The target is a DUF393 domain-containing protein from an Actinomycetota bacterium.

Target sequence: MTPSLQPLVVIYDGDCRFCRAFAQIARRVARPPGIRLLPFDDPRAARILEVVPEEVRHMSVHAADSRGLASATEAFRLILTRLRGGRLLLATGVHRVYPVVARNRSLIGRFVPDLPRPPVA

Starting nanobody, numbered sequentially: QVQLQESGGGLVQPGGSLRLSCAASGSISSFDVLGWYRQDPGKGRELVALIMSLGSTYYAGSVKGRFTISRDNAKNTVYLEMSSLKPEDTAVYYCNAAKASIDGPPSTFWGQGTQVTVSS

This is the structural model for those sequences.
Amino acid sequence: MTPSLQPLVVIYDGDCRFCRAFAQIARRVARPPGIRLLPFDDPRAARILEVVPEEVRHMSVHAADSRGLASATEAFRLILTRLRGGRLLLATGVHRVYPVVARNRSLIGRFVPDLPRPPVA
Amino acid sequence: QVQLQESGGGLVQPGGSLRLSCAASGSISSFDVLGWYRQDPGKGRELVALIMSLGSTYYAGSVKGRFTISRDNAKNTVYLEMSSLKPEDTAVYYCNAAKASIDGPPSTFWGQGTQVTVSS
Repeated sequence: MTPSLQPLVVIYDGDCRFCRAFAQIARRVARPPGIRLLPFDDPRAARILEVVPEEVRHMSVHAADSRGLASATEAFRLILTRLRGGRLLLATGVHRVYPVVARNRSLIGRFVPDLPRPPVA
Repeated sequence: QVQLQESGGGLVQPGGSLRLSCAASGSISSFDVLGWYRQDPGKGRELVALIMSLGSTYYAGSVKGRFTISRDNAKNTVYLEMSSLKPEDTAVYYCNAAKASIDGPPSTFWGQGTQVTVSS
């Protein structure tokens, strides 16, 4: 019987300052079974995203597990389910602001530390 | 092995409407990406519309506001509703279904295509 809870694979823009900061926070607050963070240029990410047309492939964050692939707001919602405190954040509806945050990530990135990419597991 | 069969193509006047259907031989709910592409003679296939397994959609700029992609998981069918058709929409339309794999090769399936011709 396959475990129902495997690490969620999160695929993100490793060249984006805001995106790296989010990835670092997510790594630190992930609860079991956790998340696996891959930047877009990782060969494993490229393989998973091969089915996503090139036109939209790098427009958003993605999340994948054995059940499927999600993008953008739905990916962010899935990511929150794997974080400590994520259920409370989902109850506030904060995930619905993803499109606004994504459009403004370079501006928002000016106010966060320039953190390195999380380790690739 | 999943087979995809398009239908609903044909000849239509400018400004007209057409509904394309893509029937799958298996469950479409298992695919991550479902889409419609089109191809002019001598060119590569162009993405027209996409629907992800969790419902998000994308449309090419040239068709946004005129075309709508949808699916009926119970009927294992993907639809493309086309309205306000233009001569530039003339092409062979292909249905595509794909499933990502975390640790193996992806699965990708294409239909045979259906011709849409928009002319006066």

All structures and outcomes below are computational predictions, not laboratory measurements.

## Design 1: V33T/A98Y

The predicted change in binding for V33T/A98Y is a large decrease. In the starting nanobody, V33 in CDR1 and A98 in CDR3 both rest against target V51. The mutant cannot be placed reliably, so crowding by the tyrosine and added polarity from the threonine are only possible explanations. The starting sequence remains the baseline.

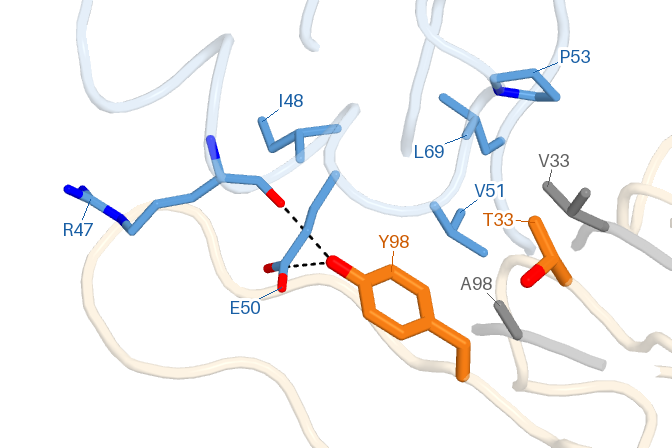
V33T/A98Y near target I48, V51 and P53, with old side chains in gray, new ones in orange and target residues in blue. Throughout, dashed lines are the polar contacts of just the one model drawn; the description keeps to bonds found in a majority of the models.

## Design 2: I102Y/P106N

With I102Y/P106N, predicted binding goes down. In CDR3, I102 lies against target D65, whereas the tyrosine only grazes target R36 and R47. N106 keeps the proline's contact with target V51 and adds hydrogen bonds to target E50 and the R47 backbone. Lost packing or lost proline rigidity may outweigh these bonds, and neither mutation is kept.

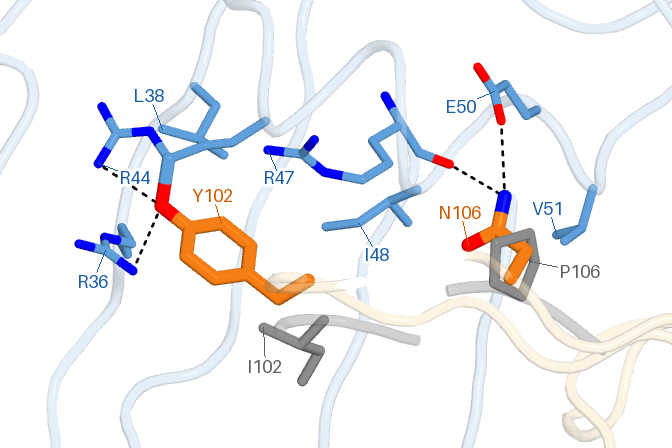
I102Y/P106N with target R36, R47, E50 and V51.

## Design 3: L50Q/S101N

Due to L50Q/S101N, the modelled interaction is severely undermined. Q50 in CDR2 still meets target P53 and gains a hydrogen bond to the target's V51 backbone, while CDR3 position 101 trades a faint contact with target I48 for one with R47. Burying a polar amide in place of leucine may be costly, but the contacts give no clear explanation. The baseline stands.

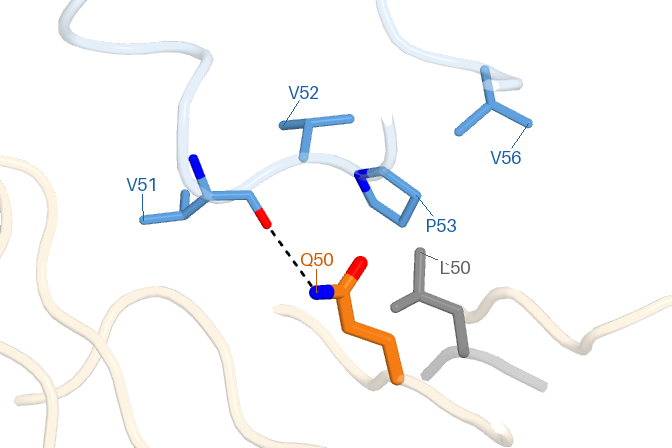
L50Q beside target V51, V52 and P53.

## Design 4: D32V

For D32V, the computed result is a large decrease in binding. D32 in CDR1 sits against target G68 and L69 and hydrogen-bonds to the L69 backbone. Valine cannot form that bond and retains only the packing against L69, which plausibly contributes to the loss. The mutation is discarded.

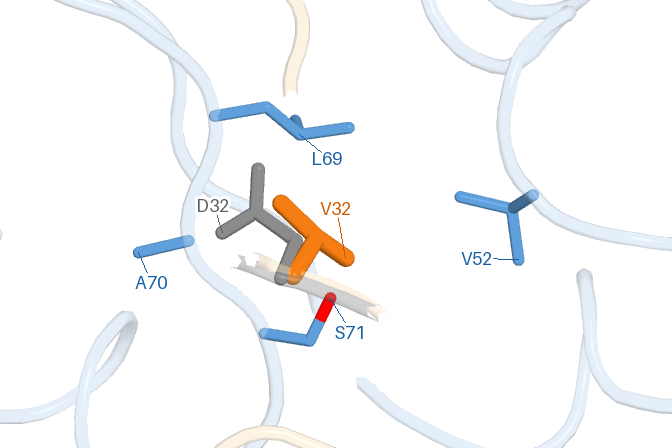
D32V near target L69 and A70, with the old binder laid onto the new pose.

## Design 5: D32N

With D32N, expected binding goes down. Although similar to aspartate in shape, asparagine contacts target V51 instead of G68 and L69, and the backbone hydrogen bond disappears. Binder M52 gains target V52, but binder I102 loses target D65. Shape alone seems insufficient to hold the original arrangement, and D32 stays.

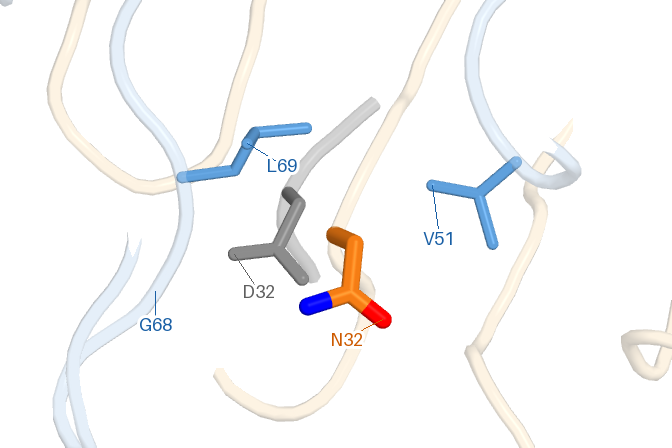
D32N among target V51, G68 and L69.

## Design 6: L50R/L54R

L50R/L54R greatly weakens the predicted interaction. These CDR2 leucines cover target P53 and target A70 and E74, respectively. R50 only skims its patch, while R54 keeps E74 and hydrogen-bonds to the target's S71 backbone. The binder shifts: its M52 and Y58 reach target P53, its L47 leaves that proline, and its A98 loses target V51. Long, charged side chains probably suit this largely nonpolar surface poorly, and both are dropped.

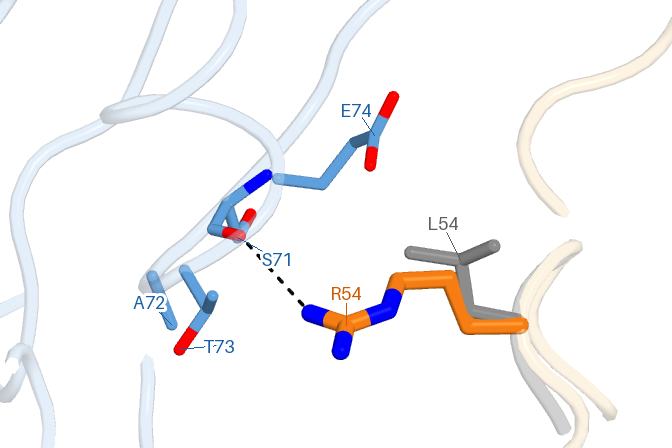
L54R near target S71 and E74, with the old binder laid onto the new pose.

## Design 7: D32F

The modelled effect of D32F is a decrease in binding. Phenylalanine preserves contact with target G68 and L69 but lacks aspartate's hydrogen bond. Binder L54 gains packing on both residues and a backbone bond to L69, apparently without compensating. All three replacements of D32 lose its hydrogen bond, suggesting that it matters in this baseline, which is retained.

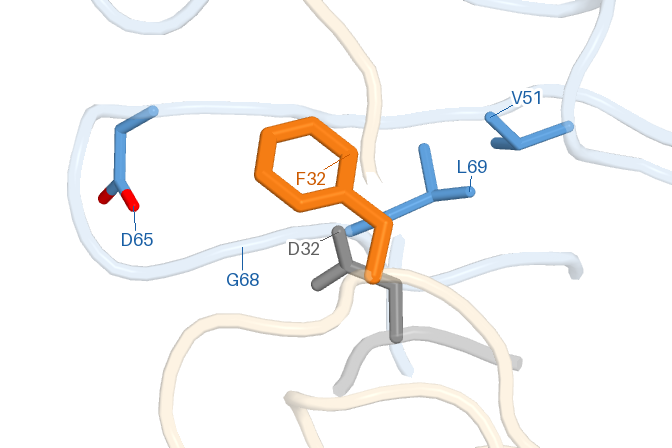
D32F beside target G68 and L69.

## Design 8: M52Y

With M52Y, predicted binding goes up. Methionine at this CDR2 position touches target L69, whereas tyrosine spans target V52, L69 and S71, probably filling the space better. The binder repositions, bringing its framework L47 onto target V56 and its L54 onto target R67 and G68. The gain comes despite binder D32 losing its packing and hydrogen bond with target L69, and binder I102 leaving target D65. M52Y enters the baseline.

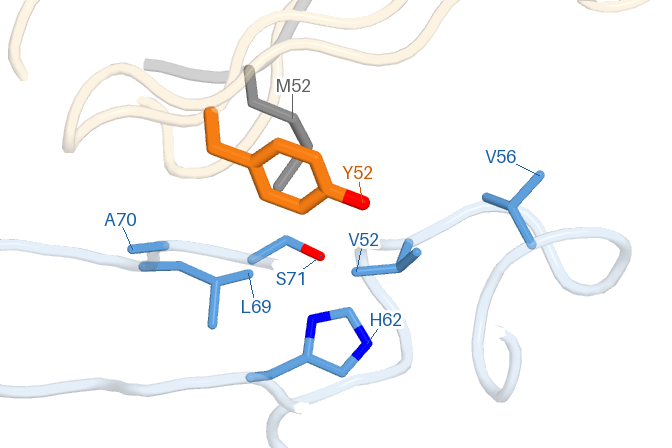
M52Y with target V52, L69 and S71.

## Design 9: Y52M/D103Y

Due to Y52M/D103Y, the computed interaction is undermined. The restored methionine reaches the same target residues as tyrosine, and CDR3 position 103, previously without a stable partner, meets target Q6, D65 and S66. However, binder L47 loses target E55 and V56, and binder P106 loses target E50. The result fits a preference for tyrosine at 52, although D103Y may contribute. Neither mutation is kept.

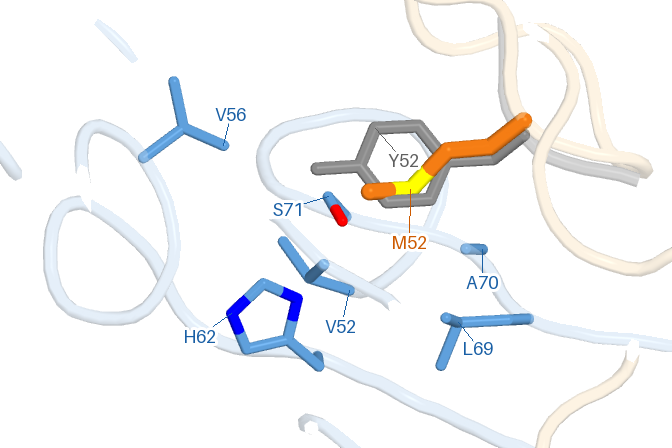
Y52M with target V52, L69 and S71.

## Design 10: A100H

For A100H, there is essentially no predicted change in binding. Alanine in CDR3 only brushes target V51, while histidine lies against target I48 and V51 and hydrogen-bonds to the I48 backbone. The cost of burying a polar ring may cancel these gains. The baseline keeps alanine.

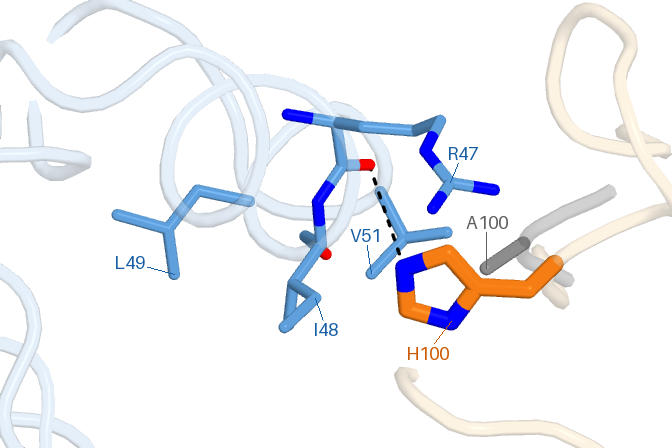
A100H beside target I48 and V51.

## Design 11: A100M

With A100M, modelled binding rises. Like histidine, methionine extends beyond alanine to pack against target I48 and V51, and the backbone of binder G104 gains a hydrogen bond to target R47. A flexible, nonpolar side chain seems to match this aliphatic patch better than a polar ring. A100M is carried forward.

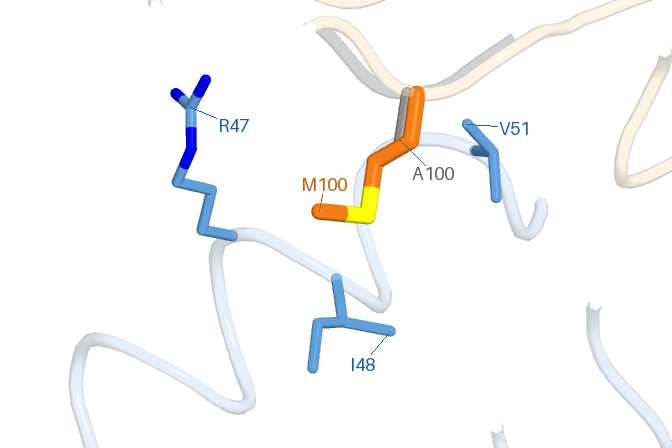
A100M with target R47, I48 and V51.

## Design 12: Y58W

Y58W leaves the predicted interaction essentially undisturbed. Both aromatic residues at this CDR2 position rest on target V56, so the larger ring, finding no new partner, appears to add little. Y58 is retained.

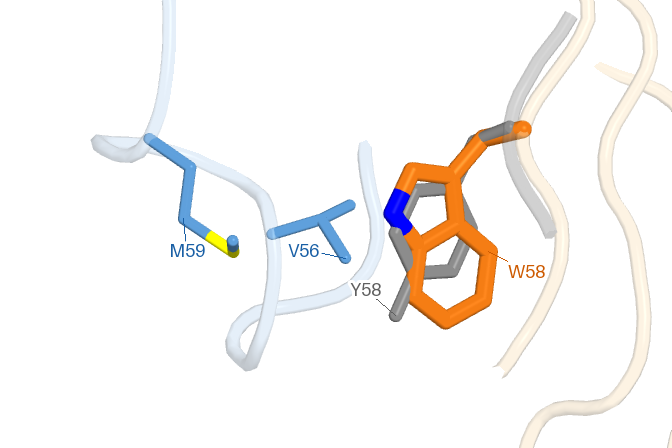
Y58W near target V56 and M59.

## Design 13: D32M/S56G

The computed change in binding for D32M/S56G is an increase. In this baseline D32 only grazes target V51, G68 and L69, with no hydrogen bond left to lose, and methionine settles against V51 and L69. In CDR2, G56 gives up serine's packing on target S71 and E74 and its bond to the S71 backbone. Binder G55 now bonds to S71 backbone to backbone, and binder Y52 gains target A70. Better packing and a more flexible loop may both help, but their effects cannot be separated. Both mutations join the baseline.

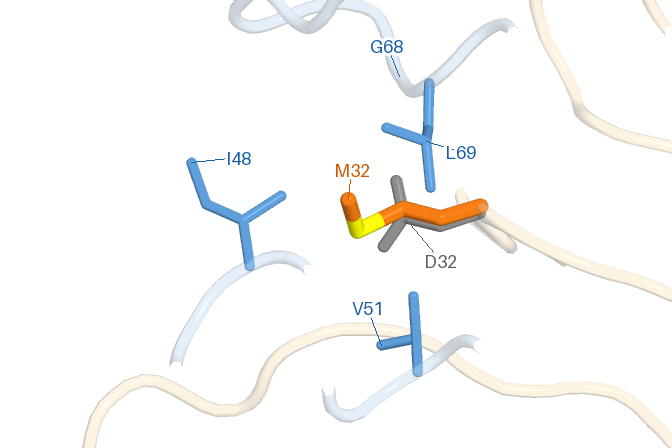
D32M among target V51, G68 and L69.

## Design 14: G55T

With G55T, expected binding falls sharply. Glycine's backbone bond to target S71 vanishes, and threonine finds no lasting contact. The binder moves, bringing its F31 onto target R67 and G68 and its Y52 onto target V56, but pulling its M32 off target V51 and L69 and its L47 off target E55. CDR2 probably needs a conformation that a branched residue disfavors, and G55 stays.

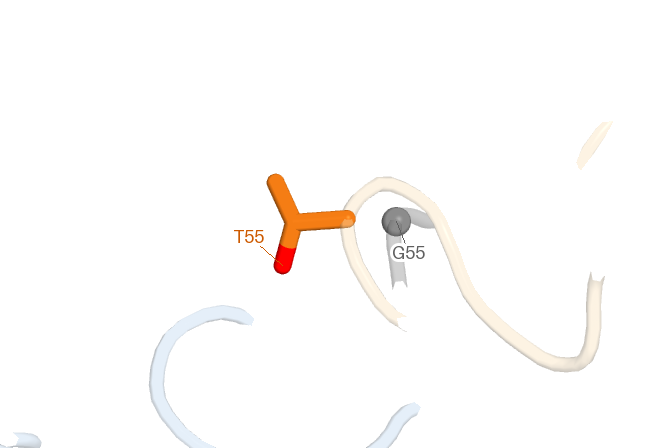
G55T with the old binder laid onto the new pose and no target residue close enough to draw.

## Design 15: M32L

After M32L, the modelled interaction is about as strong as before. Leucine keeps methionine's contacts with target V51 and L69 and adds G68, suggesting that either medium-sized nonpolar side chain serves in this pose. The baseline keeps M32.

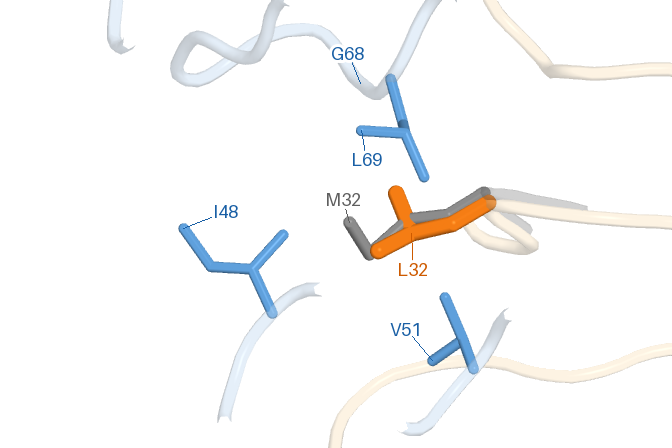
M32L among target V51, G68 and L69.

## Design 16: L54K/K99Y

The predicted effect of L54K/K99Y is a decrease in binding. K54 preserves leucine's contacts with target R67 through A70 and L78, including the backbone bond to L69, and adds a salt bridge to target D65. CDR3 position 99 remains marginal to target V51, while binder M100 gains contact with it. These contacts do not explain the loss, though partly burying lysine's charge or altering CDR3 could. Neither mutation is kept.

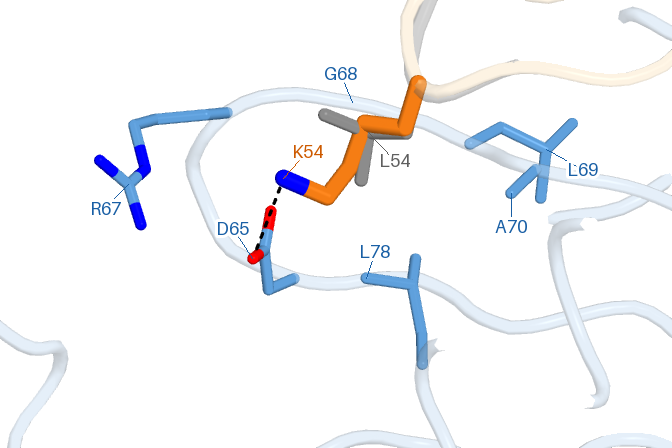
L54K with target D65, R67, L69 and L78.

## The resulting nanobody

The best design carries D32M/M52Y/S56G/A100M and is predicted to bind far better than the starting nanobody, with a confidently modelled interface.

Final sequence: QVQLQESGGGLVQPGGSLRLSCAASGSISSFMVLGWYRQDPGKGRELVALIYSLGGTYYAGSVKGRFTISRDNAKNTVYLEMSSLKPEDTAVYYCNAAKMSIDGPPSTFWGQGTQVTVSS

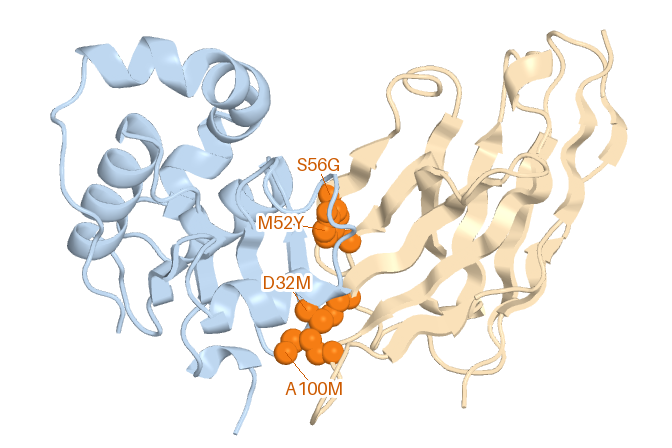
The final complex, with the target in pale blue, the binder in pale orange and side chains that differ from the start as orange spheres.

The predictions favor nonpolar coverage of target I48, V51, V52, P53 and L69, combined with backbone hydrogen bonds from binder residues 53 to 55 to the target strand at L69 and S71. On the binder, the clearest preferences are tyrosine at 52, glycine at 55 and methionine at 100. Position 32 favors aspartate while its hydrogen bond survives, but takes methionine or leucine alongside Y52 and G56. Either tyrosine or tryptophan serves at 58. Binder V33, A98 and P106 surround target V51, binder L47 and L50 cover target P53, and binder L54 lies along the strand, although none of these is tested alone.

The predictions disfavor threonine at binder position 55 and combinations that put polar or charged residues at 33, 50 or 54, or bulk at 98. An added hydrogen bond or salt bridge is no assurance of better predicted binding when it replaces a well-placed nonpolar side chain.